Reading the mutations in a minibinder against a DUF1822 protein

The target, a DUF1822 family protein from Cyanophyceae: MKLIFSVRTDPQPSEPTVKRAKLFDVEFQLGRQPAVLLMAITPETEQKVGVLVQLHPANGETYLPTNFQLSLLTETGEILQTVQSRSQDNYIQLKRFRGLVGERFNLQLRLGSTSIKESFTI

The starting minibinder, 67 residues long: EIFYDGERIRLADIRRAFRAPGFSTFIFLITDDGVYEFDIEDPADREEFLRFLRENVPGKRFVYDIQ

Predicted starting complex, target first:
Amino acid sequence: MKLIFSVRTDPQPSEPTVKRAKLFDVEFQLGRQPAVLLMAITPETEQKVGVLVQLHPANGETYLPTNFQLSLLTETGEILQTVQSRSQDNYIQLKRFRGLVGERFNLQLRLGSTSIKESFTI
Amino acid sequence: EIFYDGERIRLADIRRAFRAPGFSTFIFLITDDGVYEFDIEDPADREEFLRFLRENVPGKRFVYDIQ
């Protein structure tokens, strides 16, 4: 017997200051170490949003590889934040930051000598 | 199989299922075809979905509380 499970979501009134986060997820591969980037964009005002960025293992492993770096860059390449995994980190996270709707930023992933940079617009 | 937003997700294609801090209503599935996010606001429905996954996805690929 095959079971089909449907996800049920209903619109619900939320608190006046809390909105649903928009989720961006991008799978990266650096060498043989796939990872998933989770991004939540939460409205704070009509023109400003809070941004939360996390990096998770995409394979069956519990921990990220040691020294997996996640950096927030300006559009012109200036580094604003860098975080780096340790030996027993299940995930790493940028310090929550804010942006204006329509602003662009880059995220850089680095492991060893390999790096990937991706551009995002809020 | 799971039906989601007009897509079919085969249970055999699921590499990992997990939850993340700060994404409390979400369950994430990493599959051979990509990453799927299920935003399930009702906690009982979320637990029912997790139970379904545990029962139907090979155990070594299912991780539901990794953070």

The site is mostly strands. It includes the target's N-terminal stretch around Phe5 and Val7, a nonpolar patch of Ala21, Leu23, Val36 and Leu38 with Lys19 nearby, and a segment running from Gln54 into a loop at Ala58 to Thr62. All structures and outcomes here are predictions, with no measured affinities behind them. Each variant is compared with the reference, the best design so far. At first that is the starting design, which cannot be placed reliably on the target.

The variant p.Glu1Met + p.Phe49Leu ranks about the same. These mutations, in the binder's first strand and its helix, leave its placement uncertain, so there are no contacts to interpret.

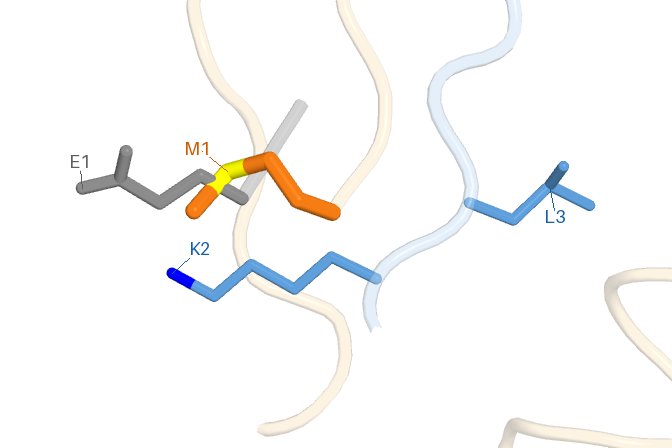
Binder p.Glu1Met near target Lys2 and Leu3, with the old side chain gray, the new one orange and target residues blue. Throughout, dashed lines are the polar contacts of just the one model drawn; a bond that most other predictions lack is treated as absent in the text.

With p.Glu1Met + p.Glu41Lys + p.Asp45Arg, the design ranks better and becomes the reference. A pose emerges in which binder Met1 forms backbone hydrogen bonds with target Leu3 and Phe5. Binder Arg45 grazes target Val7, and the loop's new lysine has no consistent partner. Replacing acidic residues may help, but no single mutation can take the credit.

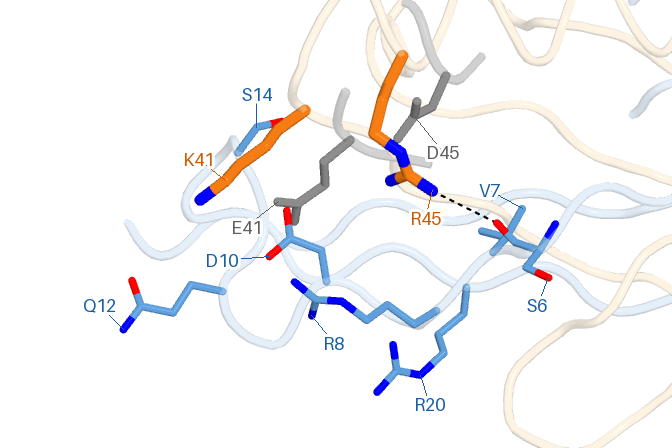
Binder p.Glu41Lys + p.Asp45Arg near target Ser6, Val7, Asp10 and Gln12.

Trying p.Met1Leu + p.Ser24His + p.Phe49Leu makes little difference. Binder Leu1 keeps the backbone bonds, which need no particular side chain, and His24 is as disengaged as the serine was. Binder Leu49 covers target Phe5 and Val7, as phenylalanine does.

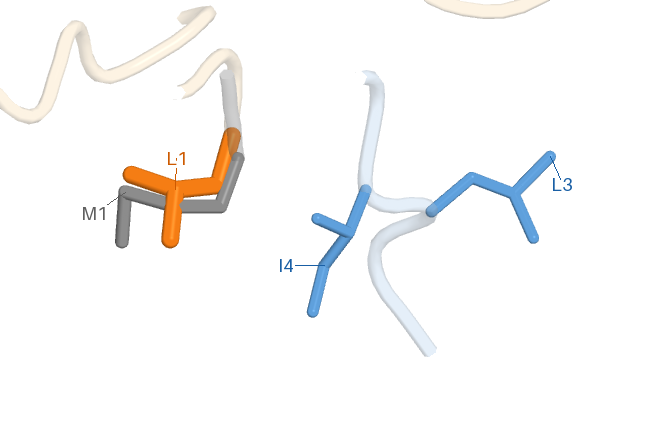
Binder p.Met1Leu beside target Leu3 and Ile4.

The ranking also holds steady for p.Lys60Tyr + p.Gln67Trp. The original loop residues only brush the target, at Gly60 and at Asn90 and Tyr91 respectively, and neither aromatic replacement finds a lasting contact.

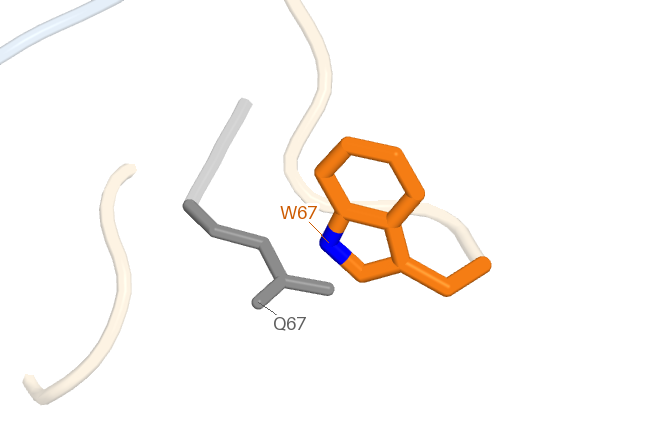
Binder p.Gln67Trp, with the old binder overlaid on the new pose and no target residue close enough to draw.

The modelled interface improves with p.Ile30Val, which is kept. Both side chains, on the binder's fourth strand, rest against target Val36 and Ala58. Elsewhere, binder Arg16 now reaches target Asn59, and binder Val35 reaches target Ala21. Losing a methyl group probably lets the surfaces settle closer.

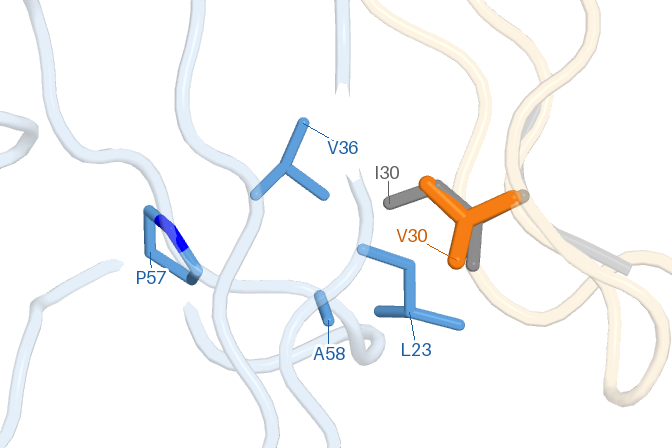
Binder p.Ile30Val among target Leu23, Val36, Pro57 and Ala58.

Next, p.Tyr4His + p.Phe49Leu + p.Ile66Val ranks level with the reference and is set aside. Leucine again stands in for binder Phe49. The smaller residues at 4 and 66 loosen packing on target Val7 and on target Asn90 and Tyr91, apparently at little cost.

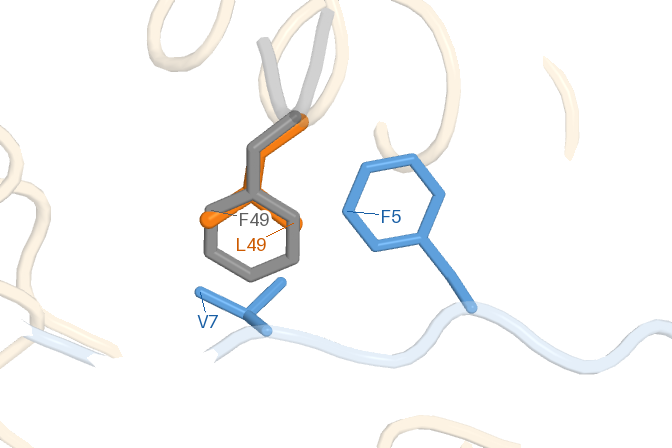
Binder p.Phe49Leu beside target Phe5 and Val7.

The variant p.Tyr4His + p.Phe26Asp is a better predicted binder, and both mutations carry forward. On the fourth strand, binder Phe26 merely lies against target Lys19, whereas aspartate adds a salt bridge. Binder Thr25 and Asp39 also gain polar contacts with that lysine. This plausibly outweighs the contacts lost with target Val7, Arg20 and Ala21. Since binder His4 makes no steady contact and brings no gain in the previous combination, Asp26 is the likelier contributor.

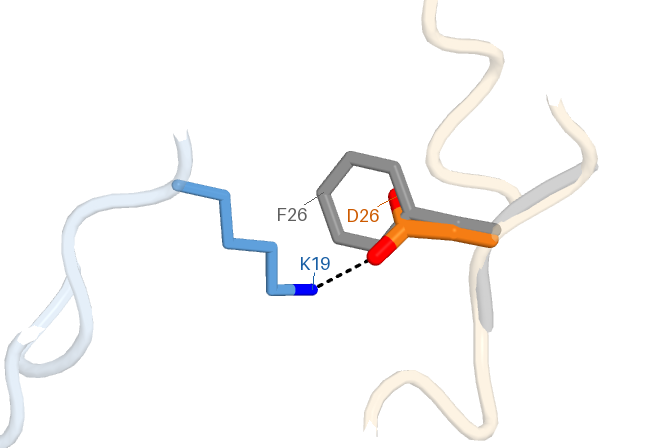
Binder p.Phe26Asp beside target Lys19.

Adding p.Glu37Ile + p.Ile66Arg ranks better and gives the next reference. In the fifth strand, binder Glu37 touches only target Lys19, while isoleucine extends across Lys19, Arg20 and Ala21. A branched nonpolar residue suits a strand and can cover the aliphatic parts of long charged side chains. Binder position 66 is disengaged before and after, and binder Arg15 gains a salt bridge to target Asp25. The two mutations' effects cannot be separated.

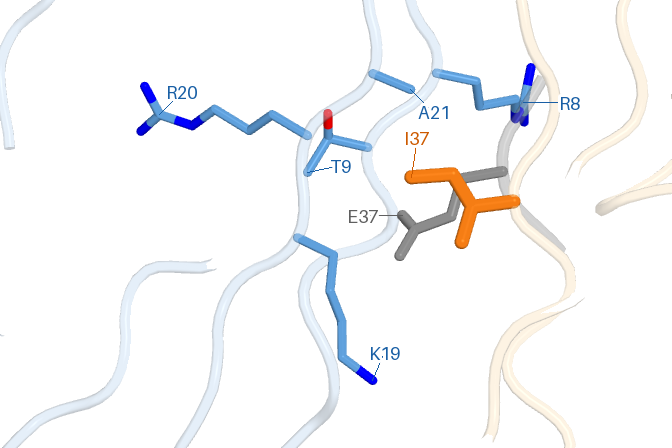
Binder p.Glu37Ile near target Lys19, Arg20 and Ala21.

With p.Arg16Phe + p.Ala20Thr + p.Pro21Phe, the modelled interface deteriorates sharply. Binder Arg16, on the third strand, hydrogen-bonds to the backbone of target Pro57, Asn59 and Glu61, while phenylalanine only leans on that loop. Replacing binder Pro21 also loses a backbone bond to target Gln54 and loosens packing on Tyr91. New contacts, including a bond from binder Thr20 to target Gln54, evidently do not compensate.

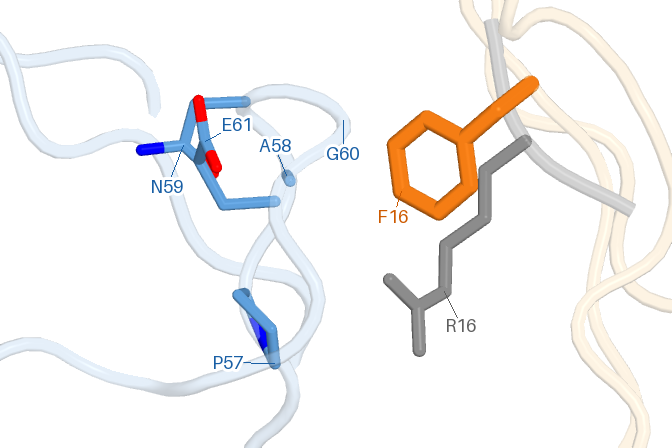
Binder p.Arg16Phe beside target Pro57 through Glu61.

The helix mutation p.Phe52Tyr leaves the ranking essentially unchanged. Neither ring engages the target consistently here. The salt bridge from binder Arg15 to target Asp25 disappears, suggesting that it matters little.

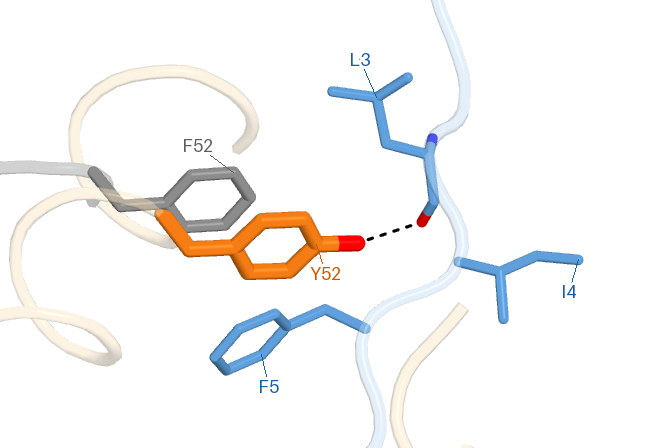
Binder p.Phe52Tyr near target Leu3, Ile4 and Phe5.

On its own, p.Ala20Leu ranks far worse, and the binder loses its defined pose. The loop alanine only skims target Leu38, Gln54 and His56, but light contact need not mean spare room. Leucine is probably too bulky.

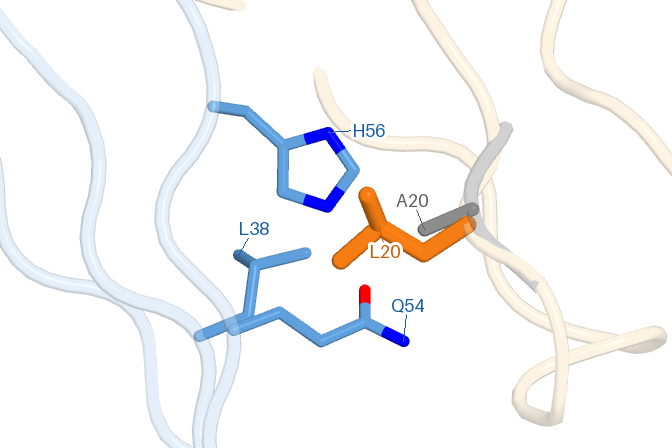
Binder p.Ala20Leu overlaid on the reference pose, near target Leu38, Gln54 and His56.

The pair p.Val35Thr + p.Asp65Gly makes a much poorer predicted binder, with no reliable placement. Binder Val35, in the fifth strand, sits against target Ala21, Leu23 and Val36, where a hydroxyl would likely be costly to bury. Binder Asp65 only grazes target Asn90, though glycine could also loosen the binder's tail.

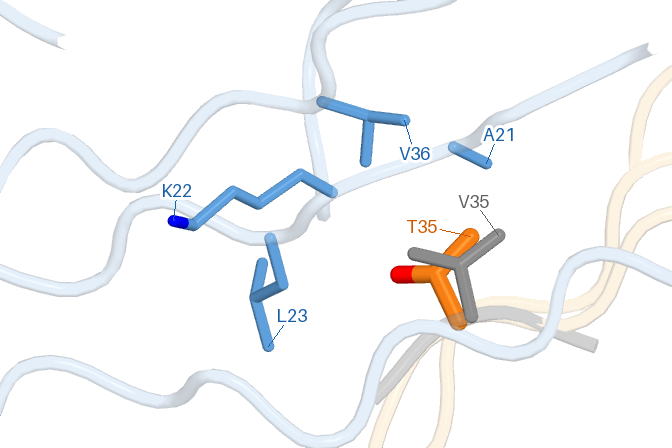
Binder p.Val35Thr overlaid on the reference pose, near target Ala21, Leu23 and Val36.

For p.Phe18Met + p.Phe23Leu, the ranking is far worse and the pose becomes uncertain. In the reference, the binder's strand residue Phe18 covers target Leu38 and His56, while its loop residue Phe23 nestles among target Lys19, Leu38, Met39, Ala40, Leu52 and Gln54. Both replacements are hydrophobic, so ring size or shape seems to matter at one position at least.

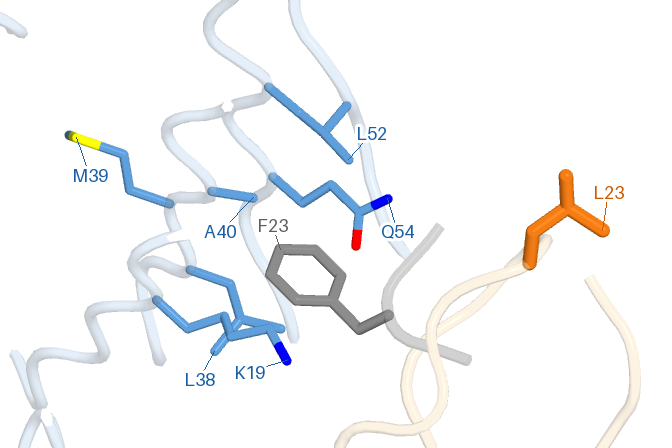
Binder p.Phe23Leu overlaid on the reference pose, near target Lys19, Leu38, Ala40 and Leu52.

The modelled interface deteriorates badly with p.Val30Met. Methionine touches target Leu23, Val36 and Ala58 just as valine does, but binder Arg15 and Arg16 lose hydrogen bonds to target Asn59. A longer side chain may hold that loop away, which would also fit valine's advantage over isoleucine.

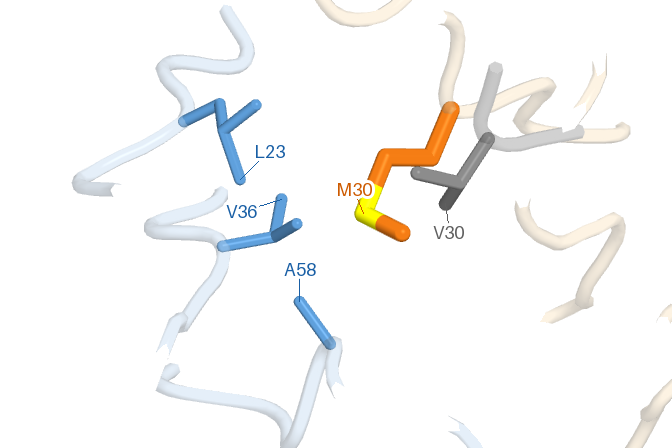
Binder p.Val30Met among target Leu23, Val36 and Ala58.

The loop variant p.Gly22Trp + p.Lys41Asn ranks worse. Tryptophan gains packing on target Leu52 as binder Phe23 loses it, suggesting competition for space. Asparagine removes a positive charge near target Lys19 but gives up contact with target Glu15. Hydrogen bonds to target Asn59 and Glu61 also go, and either mutation could be responsible.

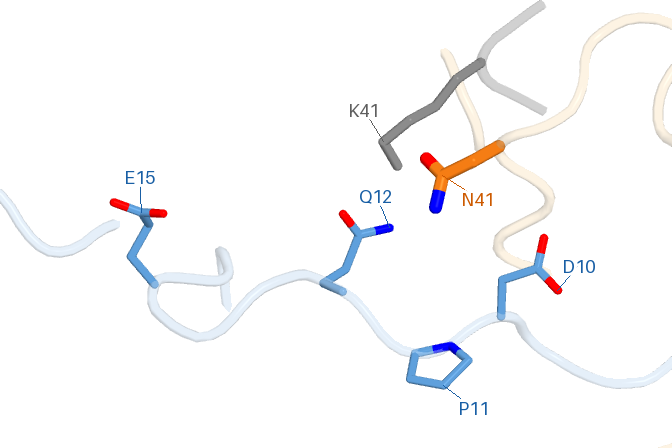
Binder p.Lys41Asn near target Asp10, Pro11, Gln12 and Glu15.

A better predicted binder comes from p.Arg61Leu, which joins the reference. Neither residue at this loop position holds a target contact, so the effect looks indirect. Neighboring binder Phe62 now meets target Gly60 and Glu61, and binder Phe18 reaches target Val36, although a bond to target Asn59 and packing on target Leu23 are lost.

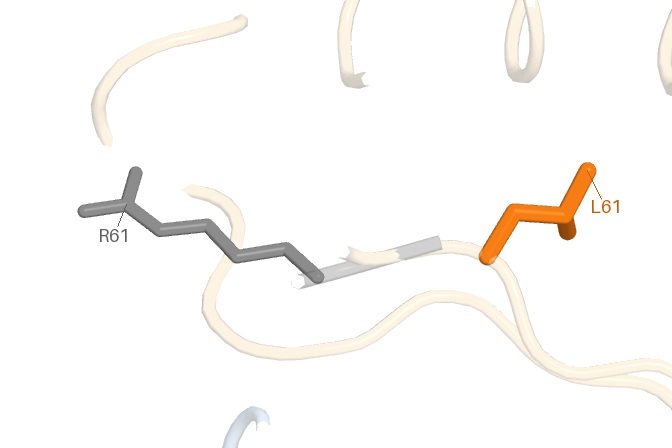
Binder p.Arg61Leu, with the old binder overlaid on the new pose and no target residue close enough to draw.

The variant p.Phe3Ile + p.Asp5Asn ranks about even and is not kept. Binder Ile3 retains the contacts with target Ile4 and Phe5, adding packing on Ser6 and a backbone bond to Val7, while binder position 5 stays peripheral. The contacts do not explain why no gain follows.

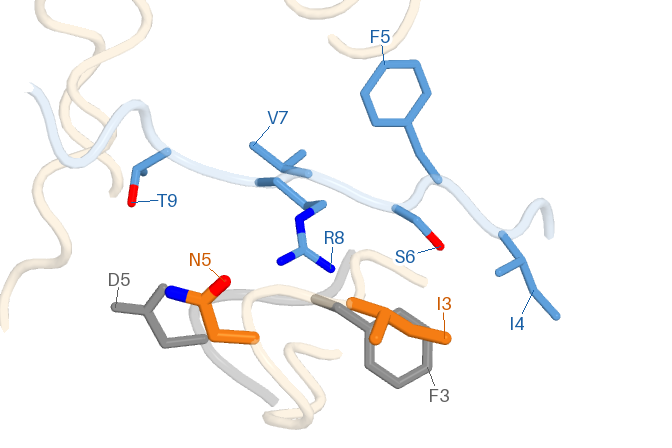
Binder p.Phe3Ile + p.Asp5Asn along target Ile4 through Thr9.

The best design overall ranks far better than the start and has a confidently predicted interface. It carries p.Glu1Met + p.Tyr4His + p.Phe26Asp + p.Ile30Val + p.Glu37Ile + p.Glu41Lys + p.Asp45Arg + p.Arg61Leu + p.Ile66Arg.

Its sequence: MIFHDGERIRLADIRRAFRAPGFSTDIFLVTDDGVYIFDIKDPARREEFLRFLRENVPGKLFVYDRQ

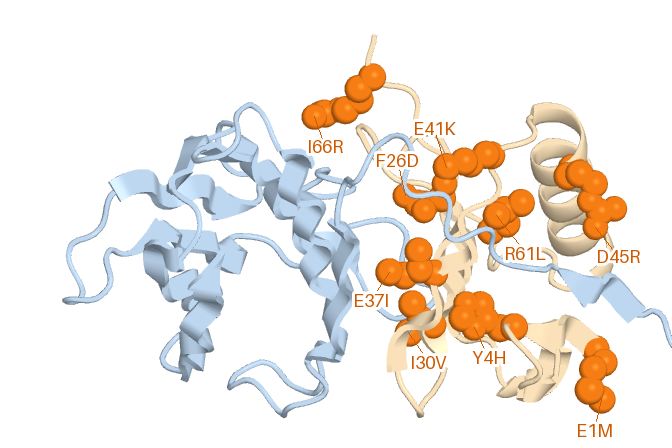
The final complex, with the target pale blue, the binder pale orange and side chains that differ from the start as orange spheres.

The predictions favor a closely fitted nonpolar center, with binder Phe18 and Phe23 around target Leu38, binder Val35 and Ile37 by target Ala21, and small residues at binder positions 20 and 30. Around it they favor specific polar partners: binder Arg16 for the backbone of the target's Asn59 loop, the backbone of binder Pro21 for target Gln54, and binder Thr25, Asp26 and Asp39 for target Lys19. Leucine is preferred to arginine at binder position 61. The binder's first strand and helix meet the target's N-terminal strand and tolerate more variety. The changes to avoid in the binder are extra bulk at 20 or 30 and, judging from combined mutations, a polar residue at 35, tryptophan at 22, or the loss of Arg16, Pro21 or the rings at 18 and 23.